Substitutions in a nanobody against a HEAT repeat protein

The target was a HEAT repeat domain-containing protein from Methanomicrobiales, and the sequence used may be one domain of it. The site was a mostly helical surface with a short stretch of loop, presenting both hydrophobic and charged side chains.

Target sequence: MSYMDIENLSMDELLKLLRHREIEIRWRAARALGSCGGDAVNPLIARLYDDDQNVRMLSIWSLGRIGDKRAIGPISRALHDPDTMIQIASEGALSRLRRS

Starting nanobody: EVQLVESGGGLVQPGGSLRLSCAASGRTFRIYMAGWFRQAPGKGRELVASIDIEDGDTYYPDSVEGRFTISRDNAKRMVYLQMNSLRAEDTAVYYCAAPIAVSRTKLGAYWGQGTQVTVSS

Predicted starting complex, target first:
């Protein structure tokens, strides 16, 4: 399966790829979702409750890149997650969101 | 096997500067982001800087913004923290941490051993 053009996939396809078995594909999908604008915000907020900690981390990172302040509340709650990757992503995303 | 190693800590006067380095060693597939944390005696660990390794975007909490700068050198797999205008409250052990892909399908969180920064007159 070719992943040469992940950045051209639909938002729904990108959201599914956040659970892909290959880590590189997950990160590329999250970066592309960060460029989808406001339409991706609510679907990504929903994924802050995903059982997979990497999906949670990547969703936080994407929300920070989008810059929509709707994400501030949900990401602030994620700071209570003990996972180091979640804390790194949450602090970064909140810093971006508070500036925008 | 995979290790993050910090260096550059030391004793410095208030208002001084230090530059911390973090090197990744061992077999890694890919590093996507990194952060610097600090922990003062009797306190919890707090994030003081993070960076997206691929595009260079950086983030800081208010307590250090304008004084600390995180950067990376992707060719050398190095991450740095430039600390300027240091204050006594910056005294802490500083750790680098990163999510590191150790294979195409496995991602883990890794910490360095820490480097002491002491700001005292």
């Amino acid at each position: 399966m070719s992943y040469m053009d992940i950045e051209n996939l639909s938002m729904d396809e990108l959201l599914k790829l956040l659970r892909h078995r290959e880590i590189e594909i997950r990160w590329r999908a999250a970066r592309a979702l960060g460029s989808c604008g406001g339409d991706a915000v609510n679907p990504l907020i929903a994924r802050l409750y995903d059982d997979d900690q990497n999906v949670r981390m990547l969703s936080i990172w994407s929300l920070g890149r989008i810059g929509d302040k709707r994400a501030i509340g949900p990401i602030s709650r994620a700071l209570h997650d003990p996972d180091t990757m979640i804390q790194i992503a949450s602090e970064g995303a909140l810093s971006r969101l508070r500036r925008s | 096997e995979v290790q993050l190693v910090e260096s550059g800590g030391g004793l410095v006067q208030p208002g001084g500067s230090l530059r911390l380095s973090c090197a990744a060693s061992g077999r890694t597939f890919r590093i996507y982001m990194a952060g610097w944390f600090r922990q003062a005696p009797g306190k919890g660990r707090e994030l003081v800087a993070s960076i997206d390794i691929e595009d260079g975007d950086t983030y800081y909490p208010d307590s250090v913004e304008g004084r600390f700068t995180i950067s990376r050198d992707n060719a050398k797999r190095m991450v740095y923290l430039q600390m300027n205008s240091l204050r006594a409250e910056d005294t802490a052990v500083y750790y680098c941490a990163a999510p590191i892909a150790v294979s195409r399908t496995k991602l883990g969180a890794y910490w360095g051993q820490g480097t002491q920064v002491t700001v005292s007159s």

All structures and binding effects described here were computed, and none were measured. Residues are numbered sequentially along each chain, not by an antibody scheme. Each mutant was made from, and compared with, the incumbent: the best design up to that point, initially the starting nanobody.

1. The first mutant combined S to Q at position 50 in CDR2 with L to K at position 107 in CDR3. S50 had grazed target I88, and L107 had packed against target I23, N54 and M85. The variant showed poorer predicted binding and was dropped. Q50 hydrogen-bonded to the backbone of I88, but K107 only brushed target Q53, the pose shifted, and binder R104 lost its hold on target E22 and I23. Putting a charge on a largely hydrophobic patch may have been the cost, though neither substitution was tested alone.

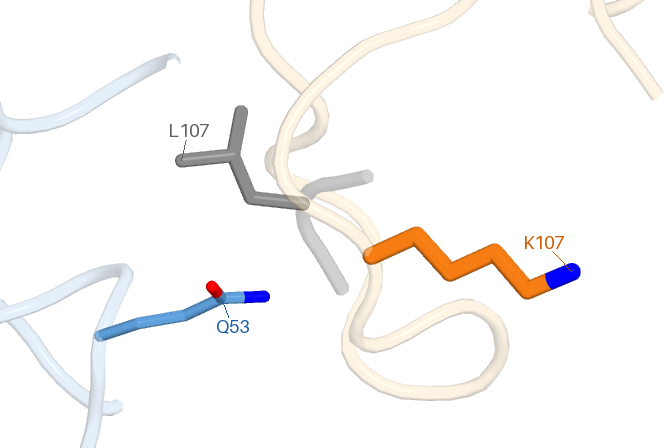
L107K near target Q53, with the old binder laid onto the new pose; in the close-ups the old side chain is gray, the new one orange and target residues blue. In every panel, a dashed line is a polar contact in that particular model; the discussion ignores those that don't recur across predictions.

2. Next came D to N at position 52 in CDR2, with G to H at position 108 in CDR3. D52 had formed salt bridges with target R31 and R65, while G108 lay at the fringe of target M85. The prediction was essentially no effect, and the incumbent stayed. N52 only skimmed target W61, and H108 found no steady partner. Neighboring acidic residues in CDR2 may have covered for the missing charge.

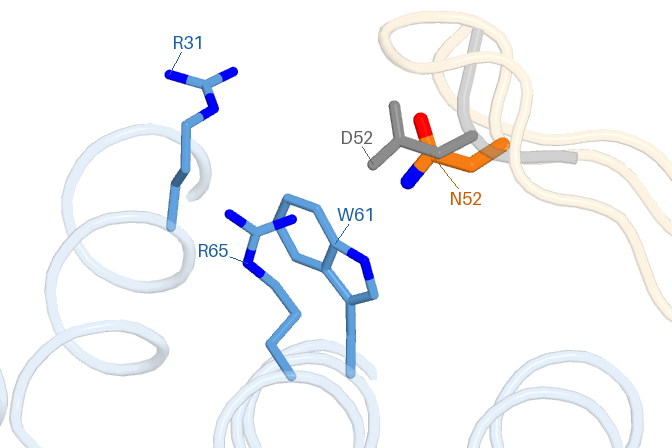
D52N with target R31, W61 and R65.

3. M to Y at position 33 in CDR1 was paired with L to R at position 107. M33 had rested on target W27 and I88, and L107 on target I23, N54 and M85. Modelling placed the mutant below the incumbent, which was retained. In a shifted pose, Y33 packed against target M57, W61, I88 and A89, while R107 scarcely reached target Q53 and N54. Losing the leucine was again a plausible cause, but the bulkier tyrosine could also have contributed.

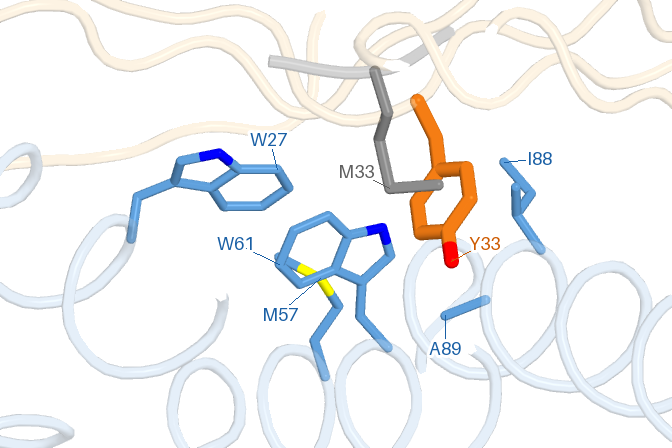
M33Y with target W27, M57, W61, I88 and A89.

4. R to N at position 104 changed a CDR3 residue that had a salt bridge to target E22 and a backbone-to-backbone hydrogen bond with target I23. The variant showed unchanged predicted binding and was not kept. N104 packed on and hydrogen-bonded to E22, and the backbone bond survived, suggesting that the positive charge was dispensable.

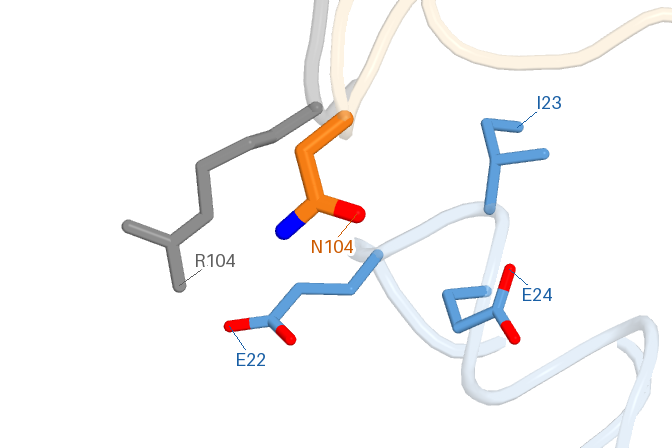
R104N with target E22, I23 and E24.

5. D to L at position 57 replaced a CDR2 aspartate that had paired with target R65 and R96. The predicted effect was negligible, so the incumbent stood. L57 made only glancing contact with R96. As at position 52, the acidic loop seemed able to spare this charge.

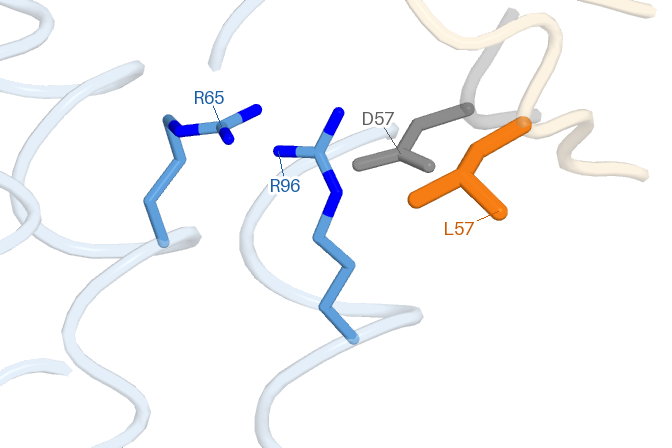
D57L with target R65 and R96.

6. R to A at position 104 trimmed the side chain that had bridged to target E22 down to a methyl group. The calculation put the mutant level with the incumbent, and it was set aside. The backbone bond to target I23 persisted, and binder D55 gained a salt bridge with target R96. The main chain appeared to supply the useful contact at position 104.

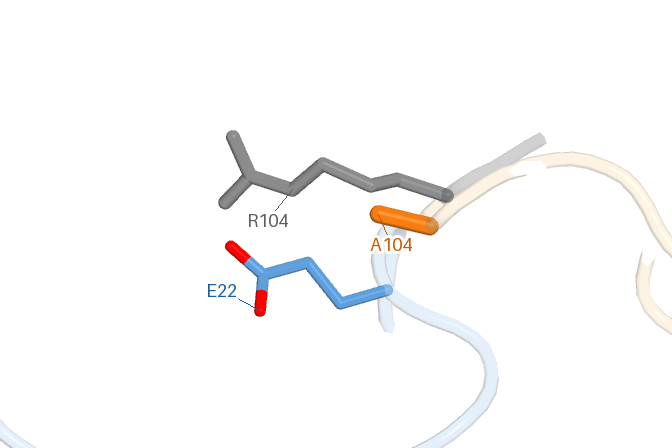
R104A beside target E22.

7. D to E at position 52 lengthened the acid that had engaged target R31 and R65. The variant showed much the same predicted binding and was not adopted. E52 kept R65, gave up R31 and packed on target W61, while binder R104 came close to the like-charged target R21. These gains and losses may have cancelled.

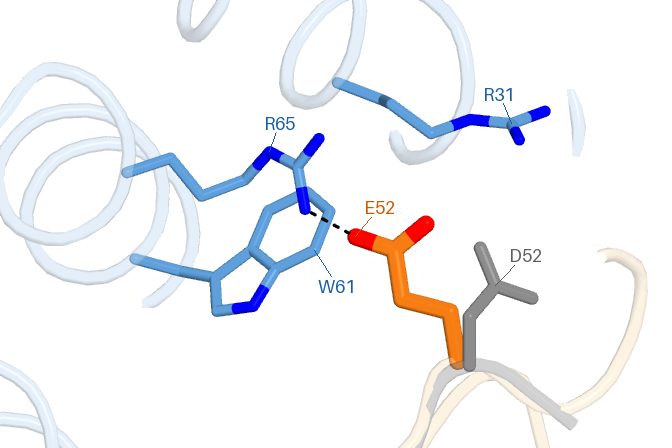
D52E with target R31, W61 and R65, the old binder laid onto the new pose.

8. R to P at position 104 put a ring in place of the arginine that had contacted target E22 and I23. The prediction was enhanced binding, and this mutant became the incumbent. P104 kept the backbone bond to I23, and binder D55 bridged to target R96. Alanine had done the same without benefit, so the contacts did not explain the gain. Proline restricts the backbone and may have held CDR3 in a shape suited to binding.

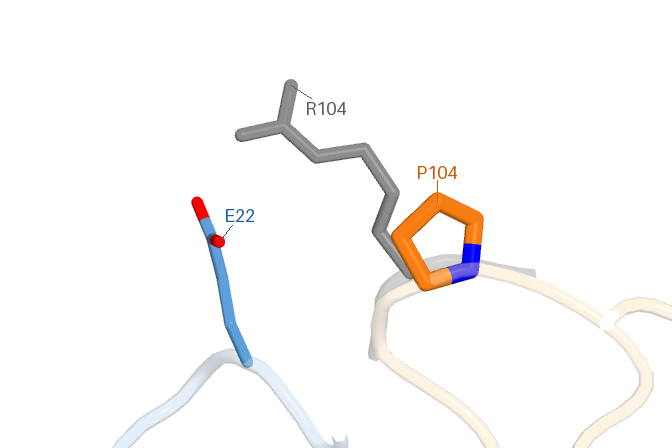
R104P beside target E22.

9. A to F at position 97 enlarged a residue at the base of CDR3 that had hardly reached target T84 and I88. Modelling ranked the mutant above the incumbent, and F97 was carried forward alongside P104. The ring packed against target T84, M85 and I88, and binder S50 and E54 settled onto target I88 and W61, respectively. Filling an underused hydrophobic space probably outweighed the contacts lost, which included a hydrogen bond from binder W111 to T84.

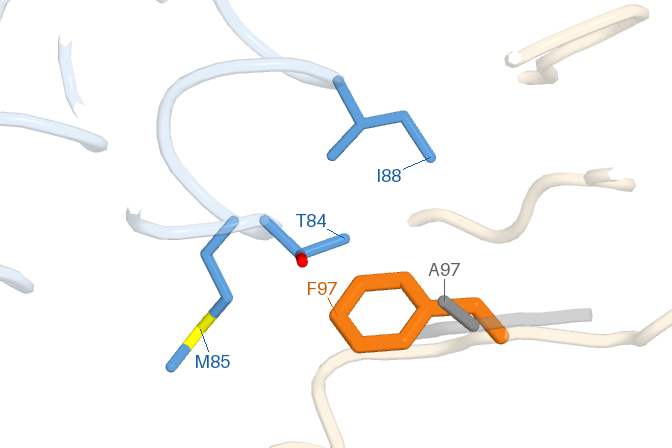
A97F with target T84, M85 and I88.

10. M to V at position 33 shortened a side chain that by then lay against target I88 and A89. The variant showed far poorer predicted binding and was discarded. V33 packed on target W27 instead. In CDR2, D52 traded target R96 for R65, D55 lost R96, and E54 left target W61. A short, branched side chain apparently could not match methionine's reach, and the neighboring contacts suffered too.

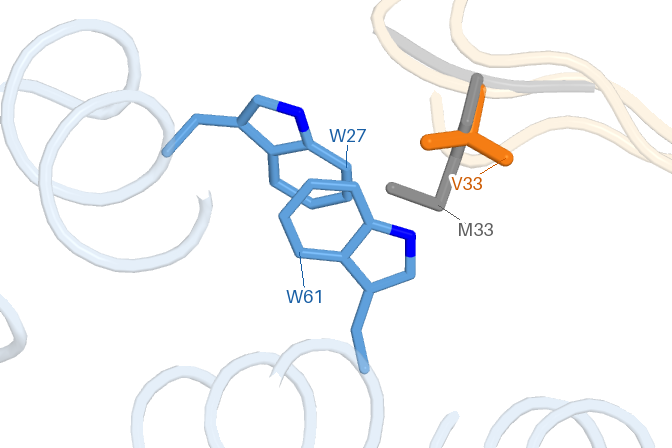
M33V with target W27 and W61, the old binder laid onto the new pose.

11. T to Y at position 105 altered a CDR3 residue that had leaned on target E22. Little change in binding was predicted, and the incumbent remained. Y105 covered target R21 as well as E22, but binder L107 lost contact with target I23, which may have offset the extra packing.

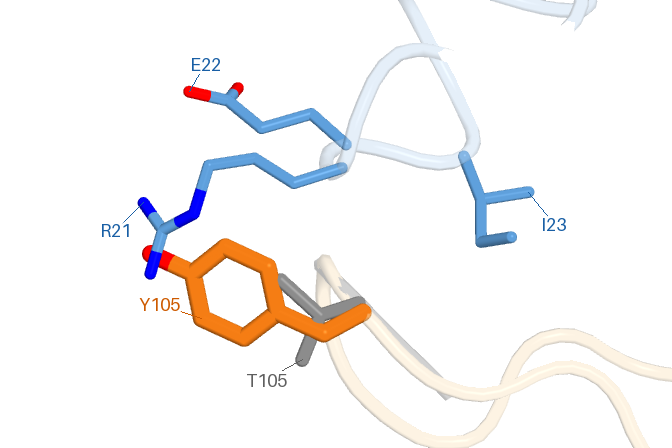
T105Y with target R21, E22 and I23.

12. Y to N at position 32 in CDR1 came with E to D at position 54 in CDR2. Y32 had packed on target I23 and W27, while E54 had packed on target R31 and W61 and formed a salt bridge with R31. The calculation placed the mutant above the incumbent, and both substitutions were carried forward. N32 packed on and hydrogen-bonded to W27. D54 lay against W27 and W61 and bridged to target R65 as well as R31. Binder R30, P99 and A101 gained packing on target W27, M57 and I23, respectively. The shorter side chains may have let the loops sit closer, but their individual contributions were unknown.

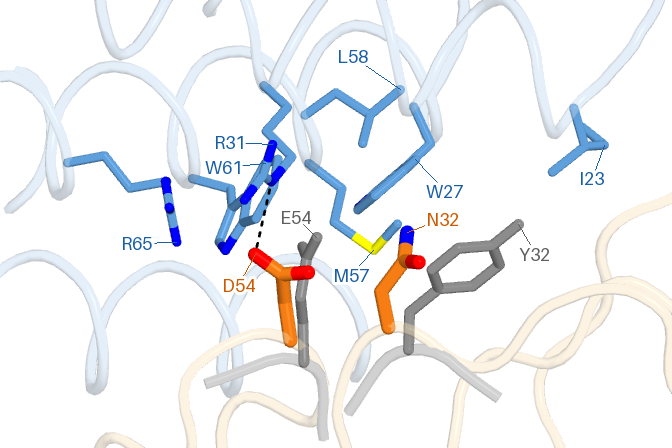
Y32N and E54D with target residues including I23, W27, R31, W61 and R65.

13. P to M at position 99 replaced a CDR3 proline that had sat against target M57 and M85. The variant showed much weaker predicted binding and was rejected. M99 kept those contacts and added target W27, but the pose shifted. Binder R30 lost its packing on W27, N32 lost its hydrogen bond to it, and M33 left target A89. New contacts from framework R45 to target Q87 and E91 did not compensate. Proline's compact, rigid shape probably mattered more than added hydrophobic surface.

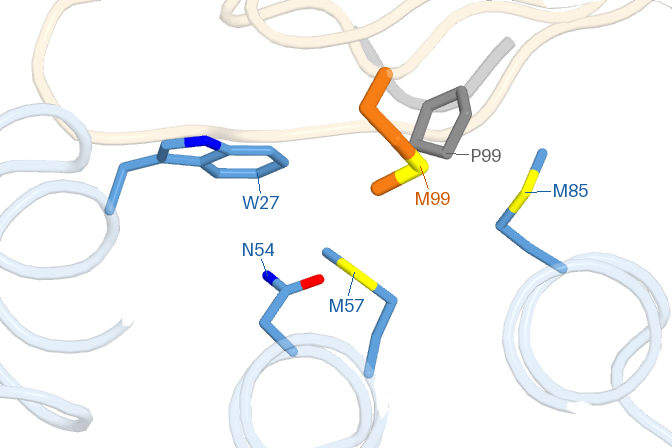
P99M with target W27, N54, M57 and M85.

14. T to H at position 105 changed a threonine that now packed on target R21 and E22. The predicted effect was neutral, and threonine stayed. H105 hydrogen-bonded to the backbone of R21. Together with the tyrosine result, this suggested a tolerant position with little to gain.

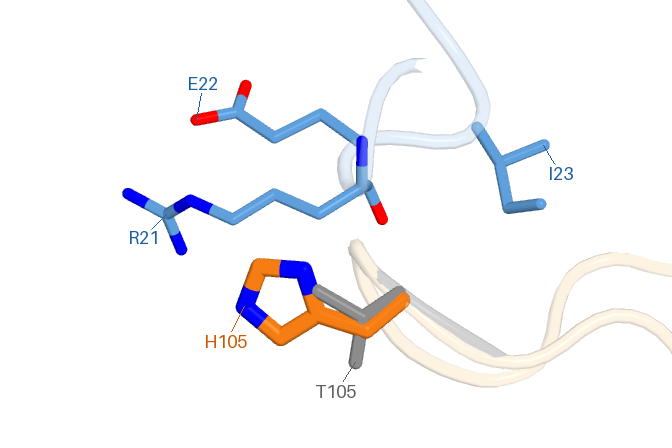
T105H with target R21, E22 and I23.

15. S to T at position 50 was combined with P to S at position 99. S50 had packed on target I88, and P99 on target M57 and M85. Modelling put the mutant far below the incumbent, which was kept. The pose shifted, T50 had no stable contact, and S99 only grazed target W27, M57 and M85. Binder R30, M33 and F37 also lost packing. Like the methionine result, this fitted a need for proline at position 99, although T50 may have shared the blame.

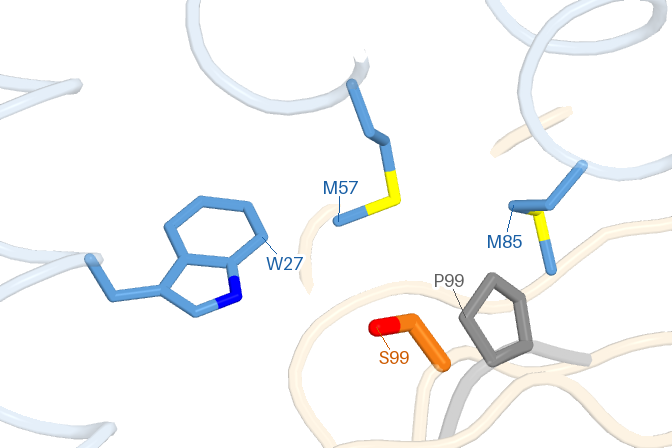
P99S with target W27, M57 and M85.

16. S to E at position 50 accompanied D to R at position 57. S50 had rested on target I88, and D57 had formed salt bridges with target R96 and R99. The variant showed poorer predicted binding and was dropped. E50 hydrogen-bonded to target W61 and bridged to R96, but R57 sat near the like-charged target R65, and the pose moved. Since leucine had been tolerated at position 57, repulsion was a likelier problem than the missing aspartate, though E50 could also have disturbed the fit.

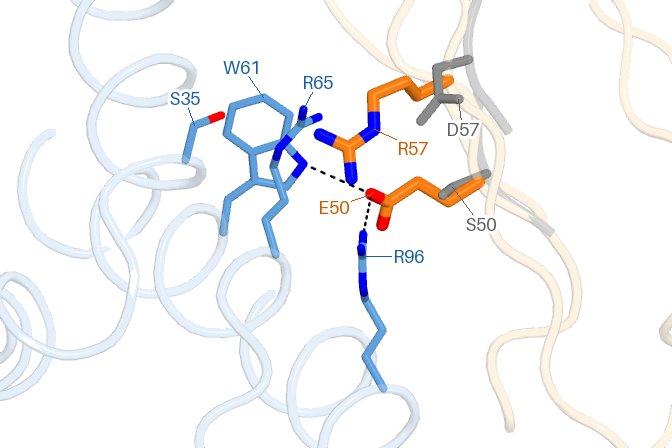
S50E and D57R with target S35, W61, R65 and R96, the old binder laid onto the new pose.

17. D to Y at position 55 replaced a CDR2 acid that had bridged to target R65 and R96. The prediction was reduced binding, so D55 stayed. Y55 packed on target W61 and R65, and binder D57 picked up R65. However, binder D52 lost R96, D54 lost R65, and N32 lost its hydrogen bond to target W27. The bulky, neutral ring seemed to disrupt the surrounding polar network.

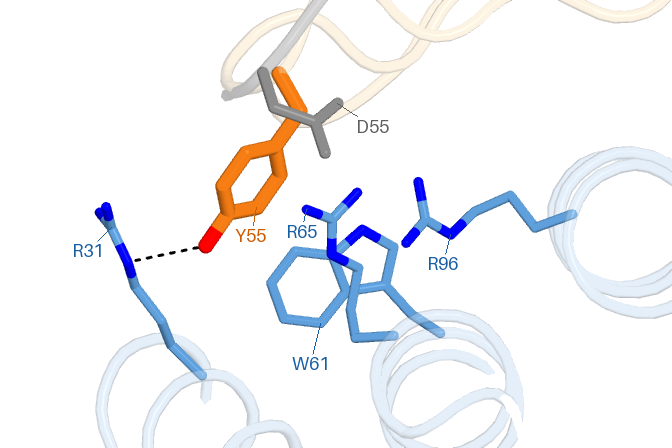
D55Y with target R31, W61, R65 and R96.

18. S to E at position 103 was paired with L to N at position 107, both in CDR3. S103 had brushed target I23, and L107 had packed on target I23, N54 and M85. The calculation ranked the mutant far below the incumbent, and it was discarded. E103 had no steady partner, and N107 only skimmed target Q53 and N54. The pose shifted, and binder N32 left target W27. Losing leucine's hydrophobic packing was again a likely factor, though the effect of E103 could not be separated.

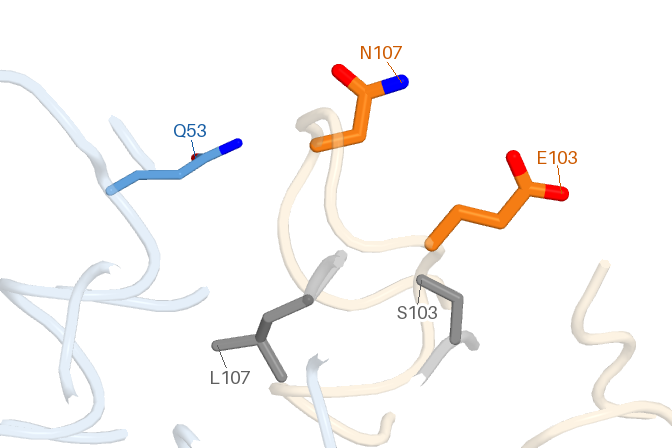
S103E and L107N near target Q53, the old binder laid onto the new pose.

The best design overall was mutant 12, which carried Y to N at position 32, E to D at position 54, A to F at position 97 and R to P at position 104. It was predicted to bind far better than the starting nanobody, and its interface was modelled with confidence.

Final nanobody: EVQLVESGGGLVQPGGSLRLSCAASGRTFRINMAGWFRQAPGKGRELVASIDIDDGDTYYPDSVEGRFTISRDNAKRMVYLQMNSLRAEDTAVYYCFAPIAVSPTKLGAYWGQGTQVTVSS

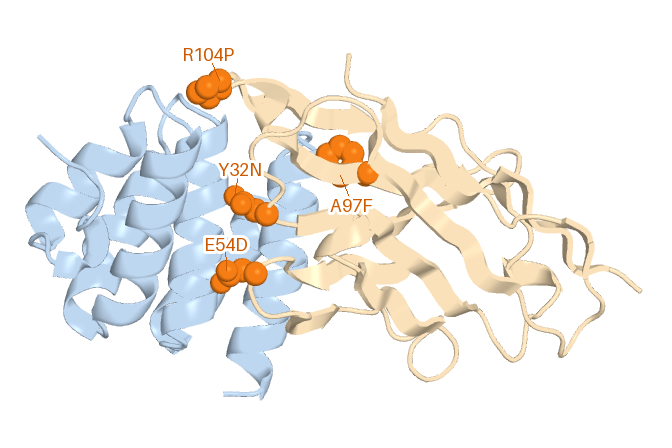
The final complex, with the target pale blue, the binder pale orange and side chains that differ from the start as orange spheres.

The predictions favored a binder that covered the target's hydrophobic surface with well-fitted nonpolar side chains. An aromatic ring at binder position 97 suited target T84, M85 and I88, a long, flexible methionine at 33 suited M57, I88 and A89, and proline at 99 suited M57 and M85. Leucine at 107 covered target I23, N54 and M85. Proline was also preferred at 104, where the backbone bond to target I23 persisted and no positive charge was needed.

Opposite target R31, R65, R96 and R99, the predictions favored an acidic CDR2, with aspartate retained at 55 and more latitude at 52 and 57. The short polar pair N32 and D54 fitted around target W27, while position 105 tolerated varied side chains. They disfavored valine at 33, replacing proline at 99, and an aromatic ring at 55. On the weaker evidence of paired substitutions, they also argued against polar or charged residues at 107, a positive charge at 57, and anything larger than serine at 50.